Side-chain replacements in a nanobody against Nevskia BamE

The target is an outer membrane protein assembly factor BamE domain-containing protein from Nevskia: MNAFRAVTLAGVFALAACSSKVTPENYDKIGPGMSRAEVHAILGKPDDVNAEDIGGLLSLSKERWHAGKKVLTVTYGNDSVALKSFETESDTPK

The starting nanobody, numbered sequentially rather than by an antibody scheme, is: QVQLQESGGGLVQPGGSLRLSCAASGSIFRNGHPGWYRQVPGKERELVATIYLDGTTLFADSARGRFTISRGNAKNTVYLQMNNLKPEDTAVYYCWSVDLVRDFAETWGQGTQVTVSS

Folding the sequences together gives this model.
């Protein structure tokens, strides 16, 4: 099923936000350098976790939270936020 | 098409310095953690330096204190400054990046030879 751009997601978000900490306001609180524990304090437990160790030196992980058709993603390098996004889920996820 | 292109390798005497450069196509460095691996013949590749999006750097013990990694102004180039080079630094050096957006896929350059010898 194809997802649409988030401009109209206030209605969808209201439906999800009745039961979820995954909101635009909480997304905006997450910043570069924030620890995993601090992110979890804001968003709660992630729905998905993917982690890798690279070269015995670099630890990476990606955590995802679903809010209706939107997905909030946080990517960590060595337990520190490197990237974040809050996008409508694509109709061809990989 | 070359996604990562190294330059700056060559012959240098012990104690000398070299600066390696890597140019990336597209968004490889904006969406990832770039770095440098090296490979001594007969051994596995070793990640020697990487730089985070926020500018924080990590180094293997063998490189710490002698090597510096940095990004260029346009964010599509990464440099490895190697000082006080030793014969054991002789290796093929590979530019490398890991994608942070999708699936942690790794991209590799073709490699540049660094030889530290009298």

Every structure and outcome here reflects a computer model's view of the interface, not a laboratory measurement.

The starting design is the first parent sequence. In the binder's CDR3, F104 packs against target N50, E52, L60, S61, K62 and T75. Does F104L move predicted binding up, down or not at all?

Down, sharply. The model finds no convincing bound arrangement. Leucine is hydrophobic too, but probably cannot cover the same surface as a flat ring.

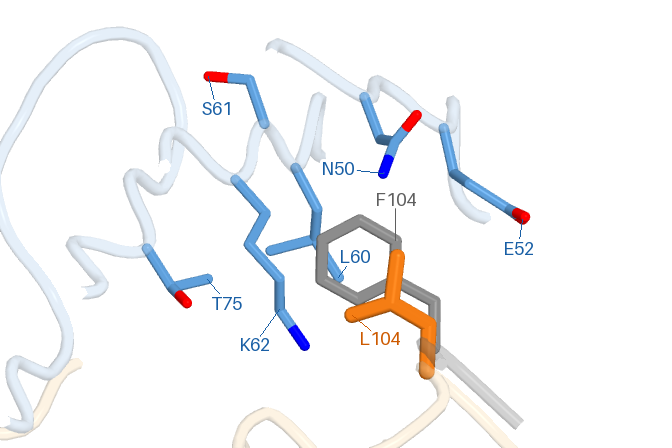
F104L near target E52, L60 and K62, with the old side chain gray, the new one orange and target residues blue. The close-ups each come from a single predicted structure, whose polar contacts are dashed; only those that persist from model to model count as bonds in the text.

F104V puts a β-branched residue at the same binder site. Is it something I'd regret ordering, going by the predictions?

Probably; modelled binding gets much worse, with no reliable pose. Valine likely falls short of the target residues that phenylalanine spans.

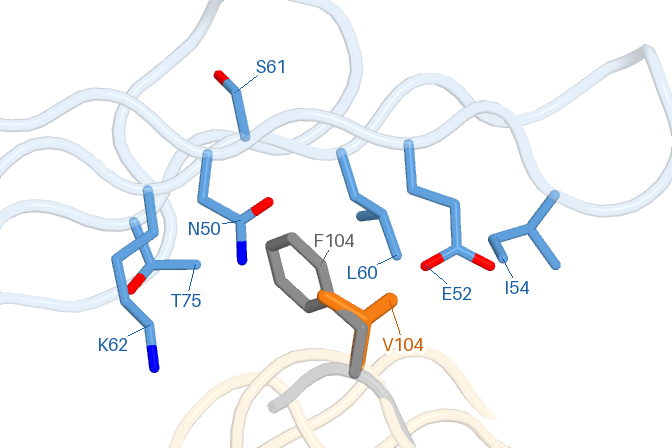
F104V near target E52, L60, K62 and T75.

Binder V98, in CDR3, rests on target I54 and L60. Should V98E be considered a predicted gain-of-binding variant?

No, it is expected to lose heavily, and its placement becomes uncertain. Burying a carboxylate against two hydrophobic side chains would cost hydration with little in return.

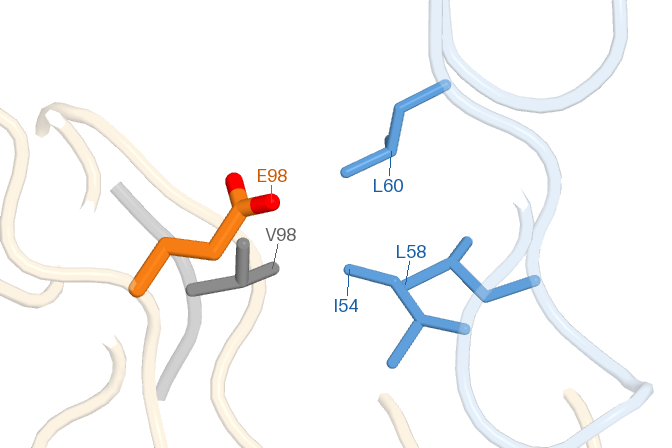
V98E laid onto the parent's pose, near target I54, L58 and L60.

Binder F59, in CDR2, grazes target L57. Binder L100, in CDR3, packs against target L60, T75 and L83, while its backbone hydrogen-bonds to K62 and T75. With F59I and L100W together, which way does computed binding go?

Steeply downward, leaving no dependable pose. Tryptophan may crowd leucine's site, but the two replacements cannot be judged separately.

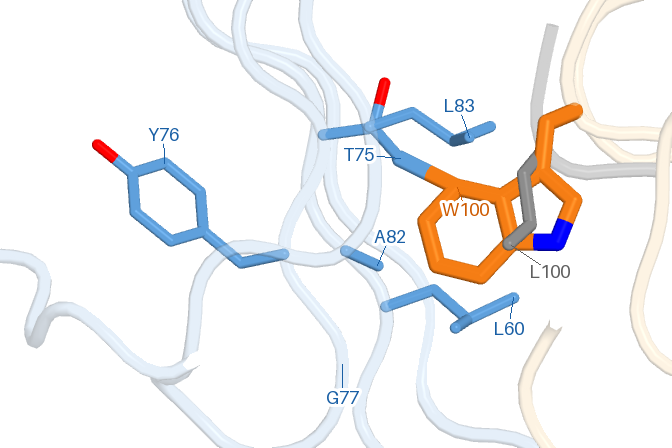
L100W near target L60, T75 and L83.

Binder V101, in CDR3, makes a backbone hydrogen bond to target K62. Does V101S weaken predicted binding?

No, it looks unaffected, and the parent sequence stays. Serine only brushes target K62 and L83, and the hydrogen bond drops out, suggesting that neither this bond nor the valine is essential.

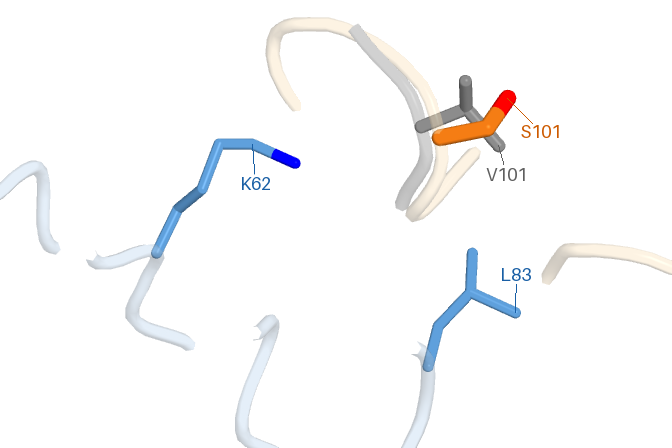
V101S near target K62 and L83.

In the binder's CDR3, W96 leans on target I54, and V98 on I54 and L60. Is the modelled effect of W96Y with V98I enhancing, neutral or detrimental?

Strongly detrimental, with no trustworthy complex. Both replacements are conservative, so exact shape may matter here, though either could be responsible.

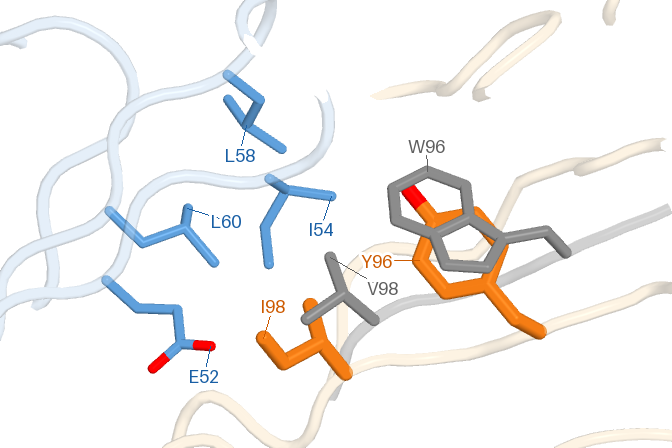
W96Y and V98I near target I54, L58 and L60.

Binder L100 and F104 share target L60 and T75 as partners. Up, down or flat: how does L100V with F104H affect predicted binding?

Far down. The model cannot settle on a pose. Shortening one side chain and making the other polar plausibly strips hydrophobic cover from the same patch, although their shares are unknown.

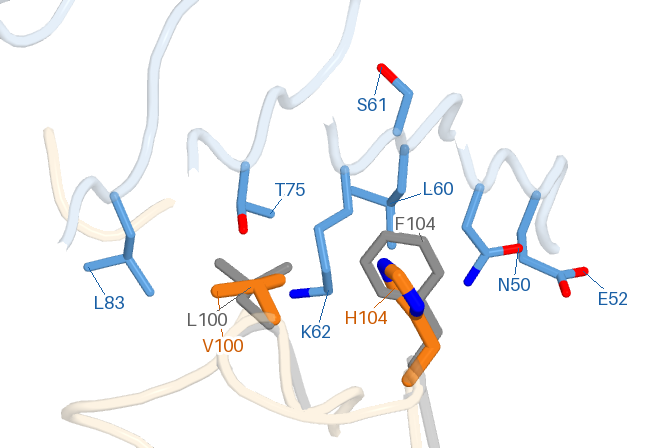
L100V and F104H laid onto the parent's pose, near target L60, T75 and L83.

Binder L53, in CDR2, packs against target L83. Would I regret ordering L53Q, on the model's evidence?

Not really; predicted binding is about the same, and the parent sequence stays. Glutamine makes only glancing contact with target L83, but binder V101 now packs there, perhaps compensating.

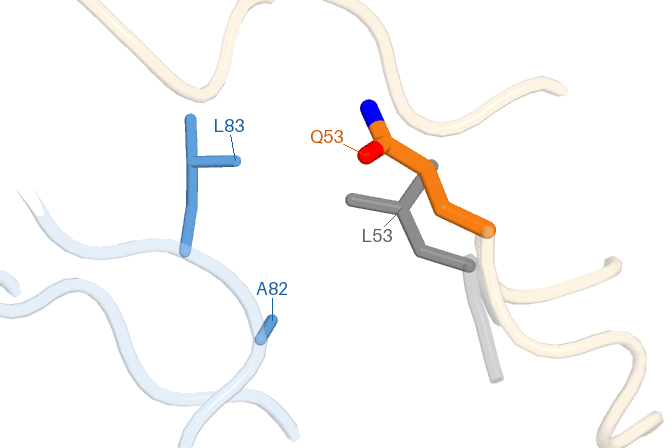
L53Q near target A82 and L83.

F104H alone changes the binder ring lying across target E52, L60 and K62. Should it count as a gain in computed binding?

No, it is a large predicted loss, without a credible pose. Aromaticity alone seems insufficient: phenylalanine's size and nonpolar face probably both matter.

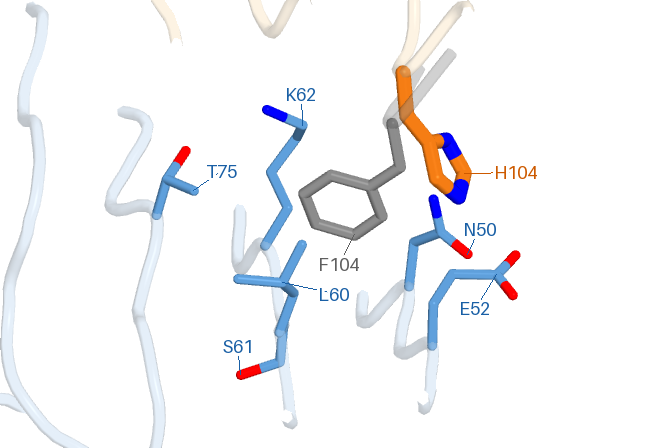
F104H laid onto the parent's pose, near target E52, L60 and K62.

Binder Y52, in CDR2, touches target L58, G77 and N78, hydrogen-bonding to the last, while binder L100 sits on target L60, T75 and L83. In which direction does Y52T with L100W shift predicted binding?

Plainly downward, though a pose survives. Threonine hardly reaches target L58. Tryptophan keeps target T75, L83 and the backbone bond to K62, but leaves L60. Binder H33 picks up target L60 and binder D103 forms a salt bridge with target K62, while binder L58 and F104 each lose a partner. Disrupted packing is a plausible cause, but neither replacement is isolated.

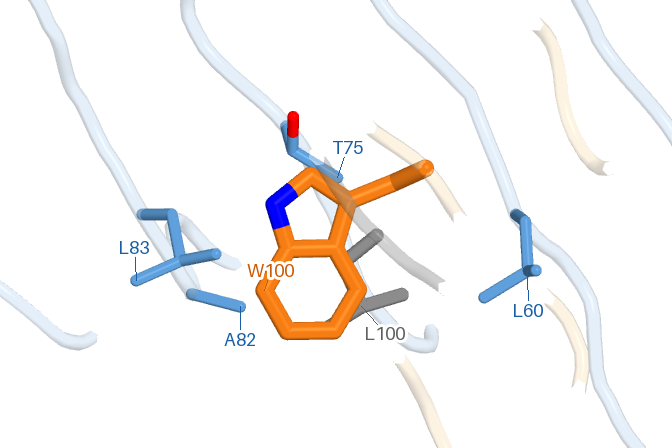
L100W near target L60, T75, A82 and L83.

Binder H33, in CDR1, packs against target L58. Does H33F weaken modelled binding?

No, it is predicted to strengthen it, and this variant becomes the parent sequence. Phenylalanine keeps target L58 and adds L60, G77 and A82, a largely nonpolar surface that likely suits it better than histidine. Binder Y52 leaves target N78 and hydrogen-bonds to the G77 backbone instead, and binder L47 loses target G55.

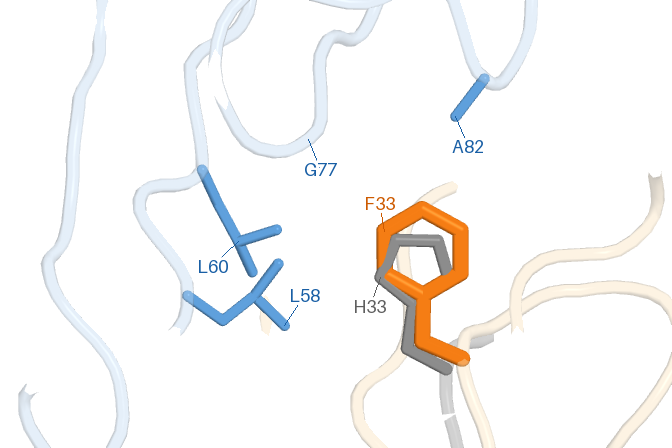
H33F near target L58, L60, G77 and A82.

Binder Y52 now touches target L58 and G77, and binder F104 covers target E52, L60, S61, K62 and T75. How should Y52H with F104H be classed for predicted affinity: enhancing, neutral or detrimental?

Detrimental. Binder H52 keeps the bond to target G77 but loses target L58. Binder H104 hydrogen-bonds to target E52, yet packs only against L60. The new bond seemingly cannot repay the lost packing, consistent with the earlier F104H result, though Y52H may contribute.

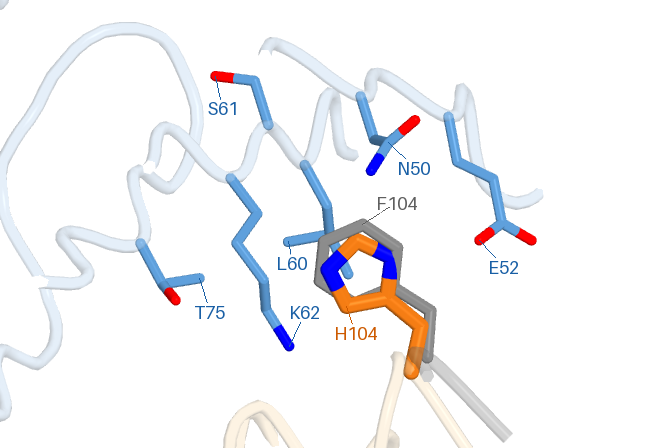
F104H near target E52, L60, K62 and T75.

Binder Y52 still packs on target L58 and bonds to the G77 backbone, while E106, in the binder's CDR3, just skims target I54. Does Y52M with E106K send computed binding up, down or nowhere?

Up, and both replacements enter the parent sequence. Methionine packs against target G77 without the hydrogen bond, and lysine forms a salt bridge with target E52. Framework residue L47 of the binder gains target I54 and G55, while binder L58 loses target L57. Reversing a charge near an acidic target residue is an attractive explanation, but no variant separates it from Y52M.

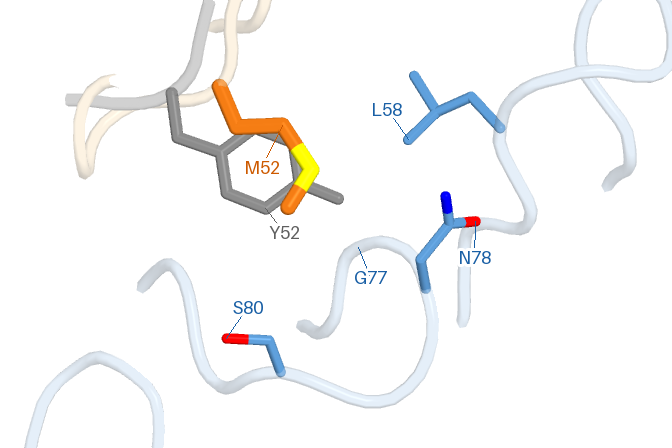
Y52M near target L58, G77 and N78.

Binder A105, in CDR3, has no stable contact with the target. Is A105P an order I'd regret, as far as the model can tell?

No, it improves predicted binding and is carried forward. Proline makes no lasting contact either, although binder D103 now packs against target K62. Direct contacts do not explain the gain; proline may restrict the loop to a favorable shape.

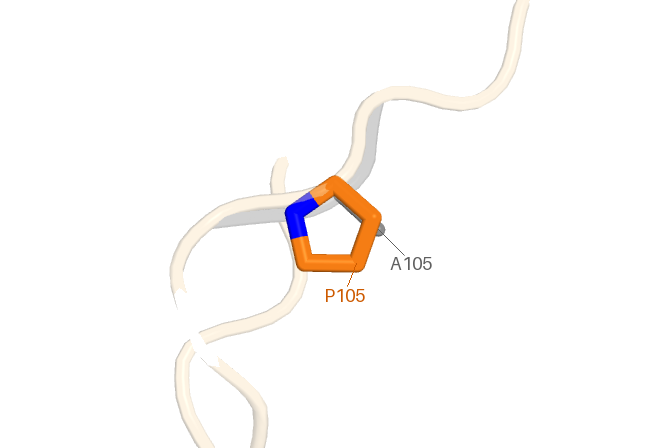
A105P, with no target residue close enough to be drawn.

Binder L53 still lies against target L83. Is L53R a gain-of-binding variant in the model?

No, it is predicted to lose binding. Arginine hydrogen-bonds to the backbone of target A82 but gives up L83. Since glutamine was tolerated in an earlier parent sequence, the trouble may be arginine's charge or length more than the missing leucine.

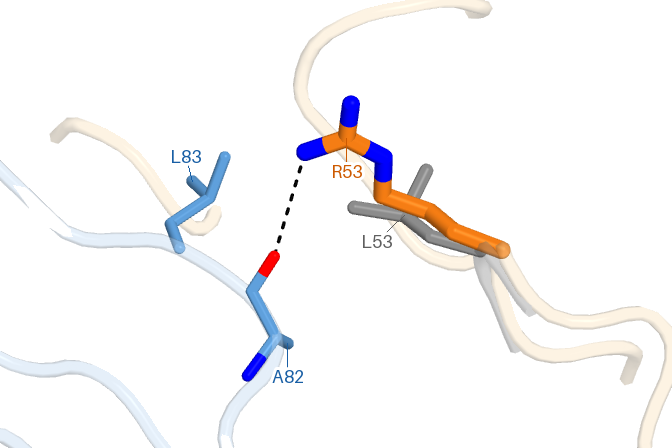
L53R near target A82 and L83.

Binder L100 packs against target L60, T75 and L83, with a backbone bond to K62. For L100H, what is the direction of any predicted change in binding?

Downward, by a large margin. Histidine keeps the backbone bond, touches target T73, V74, T75, L83 and K84, and hydrogen-bonds to T75 and S85. However, it abandons target L60, while binder F33 loses target G77 and binder F104 loses target T75. A polar ring probably unsettles the hydrophobic center, so a longer list of contacts need not mean a better interface.

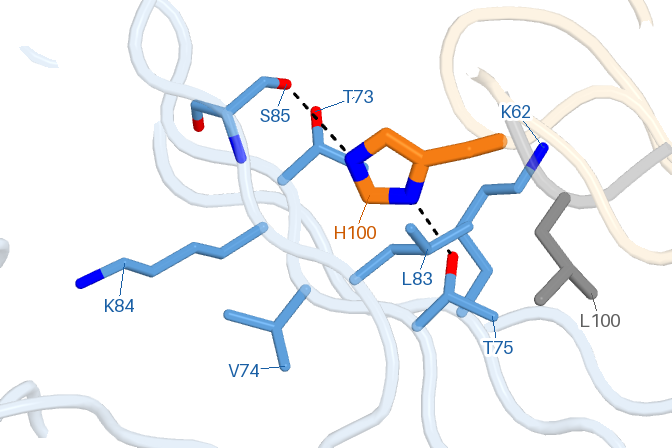
L100H near target K62, T75, L83 and S85.

The binder's L58, in CDR2, touches the target's L57 and L58. Does L58R weaken computed binding?

No, it appears unchanged, so the parent sequence stands. Arginine keeps target L57, while binder T50 and W96 take up target L58. The long hydrocarbon stem of arginine may stand in for leucine, with neighbors covering the rest.

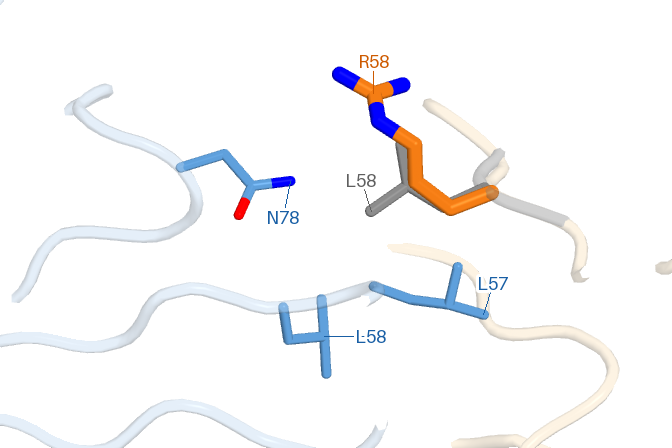
L58R near target L57, L58 and N78.

L100R places a positive charge where the binder's leucine meets target L60, T75 and L83. Is its predicted effect on affinity enhancing, neutral or detrimental?

Severely detrimental, with no well-defined complex. A long, charged side chain probably fits poorly on this mostly hydrophobic patch beside target K62.

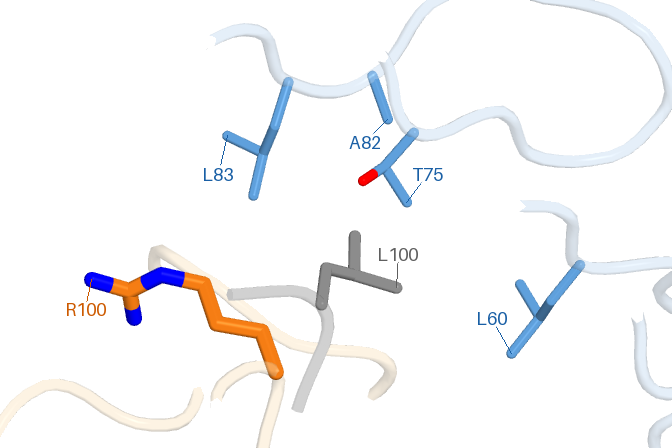
L100R laid onto the parent's pose, near target L60, T75 and L83.

The best design carries H33F, Y52M, A105P and E106K. It has a confidently modelled interface and far better predicted binding than the start: QVQLQESGGGLVQPGGSLRLSCAASGSIFRNGFPGWYRQVPGKERELVATIMLDGTTLFADSARGRFTISRGNAKNTVYLQMNNLKPEDTAVYYCWSVDLVRDFPKTWGQGTQVTVSS

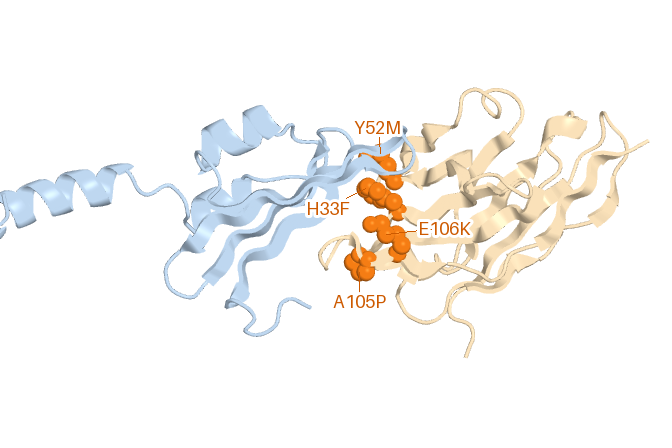
The final complex, with the target pale blue, the binder pale orange and side chains that differ from the start as orange spheres.

For this target, the predictions favor close-fitting hydrophobic cover of its L60 and the surrounding strands. Binder F33, L100 and F104 converge there: phenylalanine outperforms histidine at 33, and every variant altering 100 or 104 fares worse. Binder L47, W96 and V98 extend the cover toward target I54 and L57, and the models favor retaining tryptophan at 96 and valine at 98.

Around that center, the favored design pairs binder K106 with target E52 and binder D103 with target R64, while the binder backbone at 100 and 102 hydrogen-bonds to target K62. Methionine at binder 52 is supported only together with K106, and proline at 105 seems to help indirectly. Binder positions 53, 58 and 101 are more forgiving, accepting glutamine, arginine and serine respectively.

The predictions argue against charge at binder 98 or 100, arginine at 53, smaller or more polar residues at 104, and trading packing on target L60 for extra hydrogen bonds.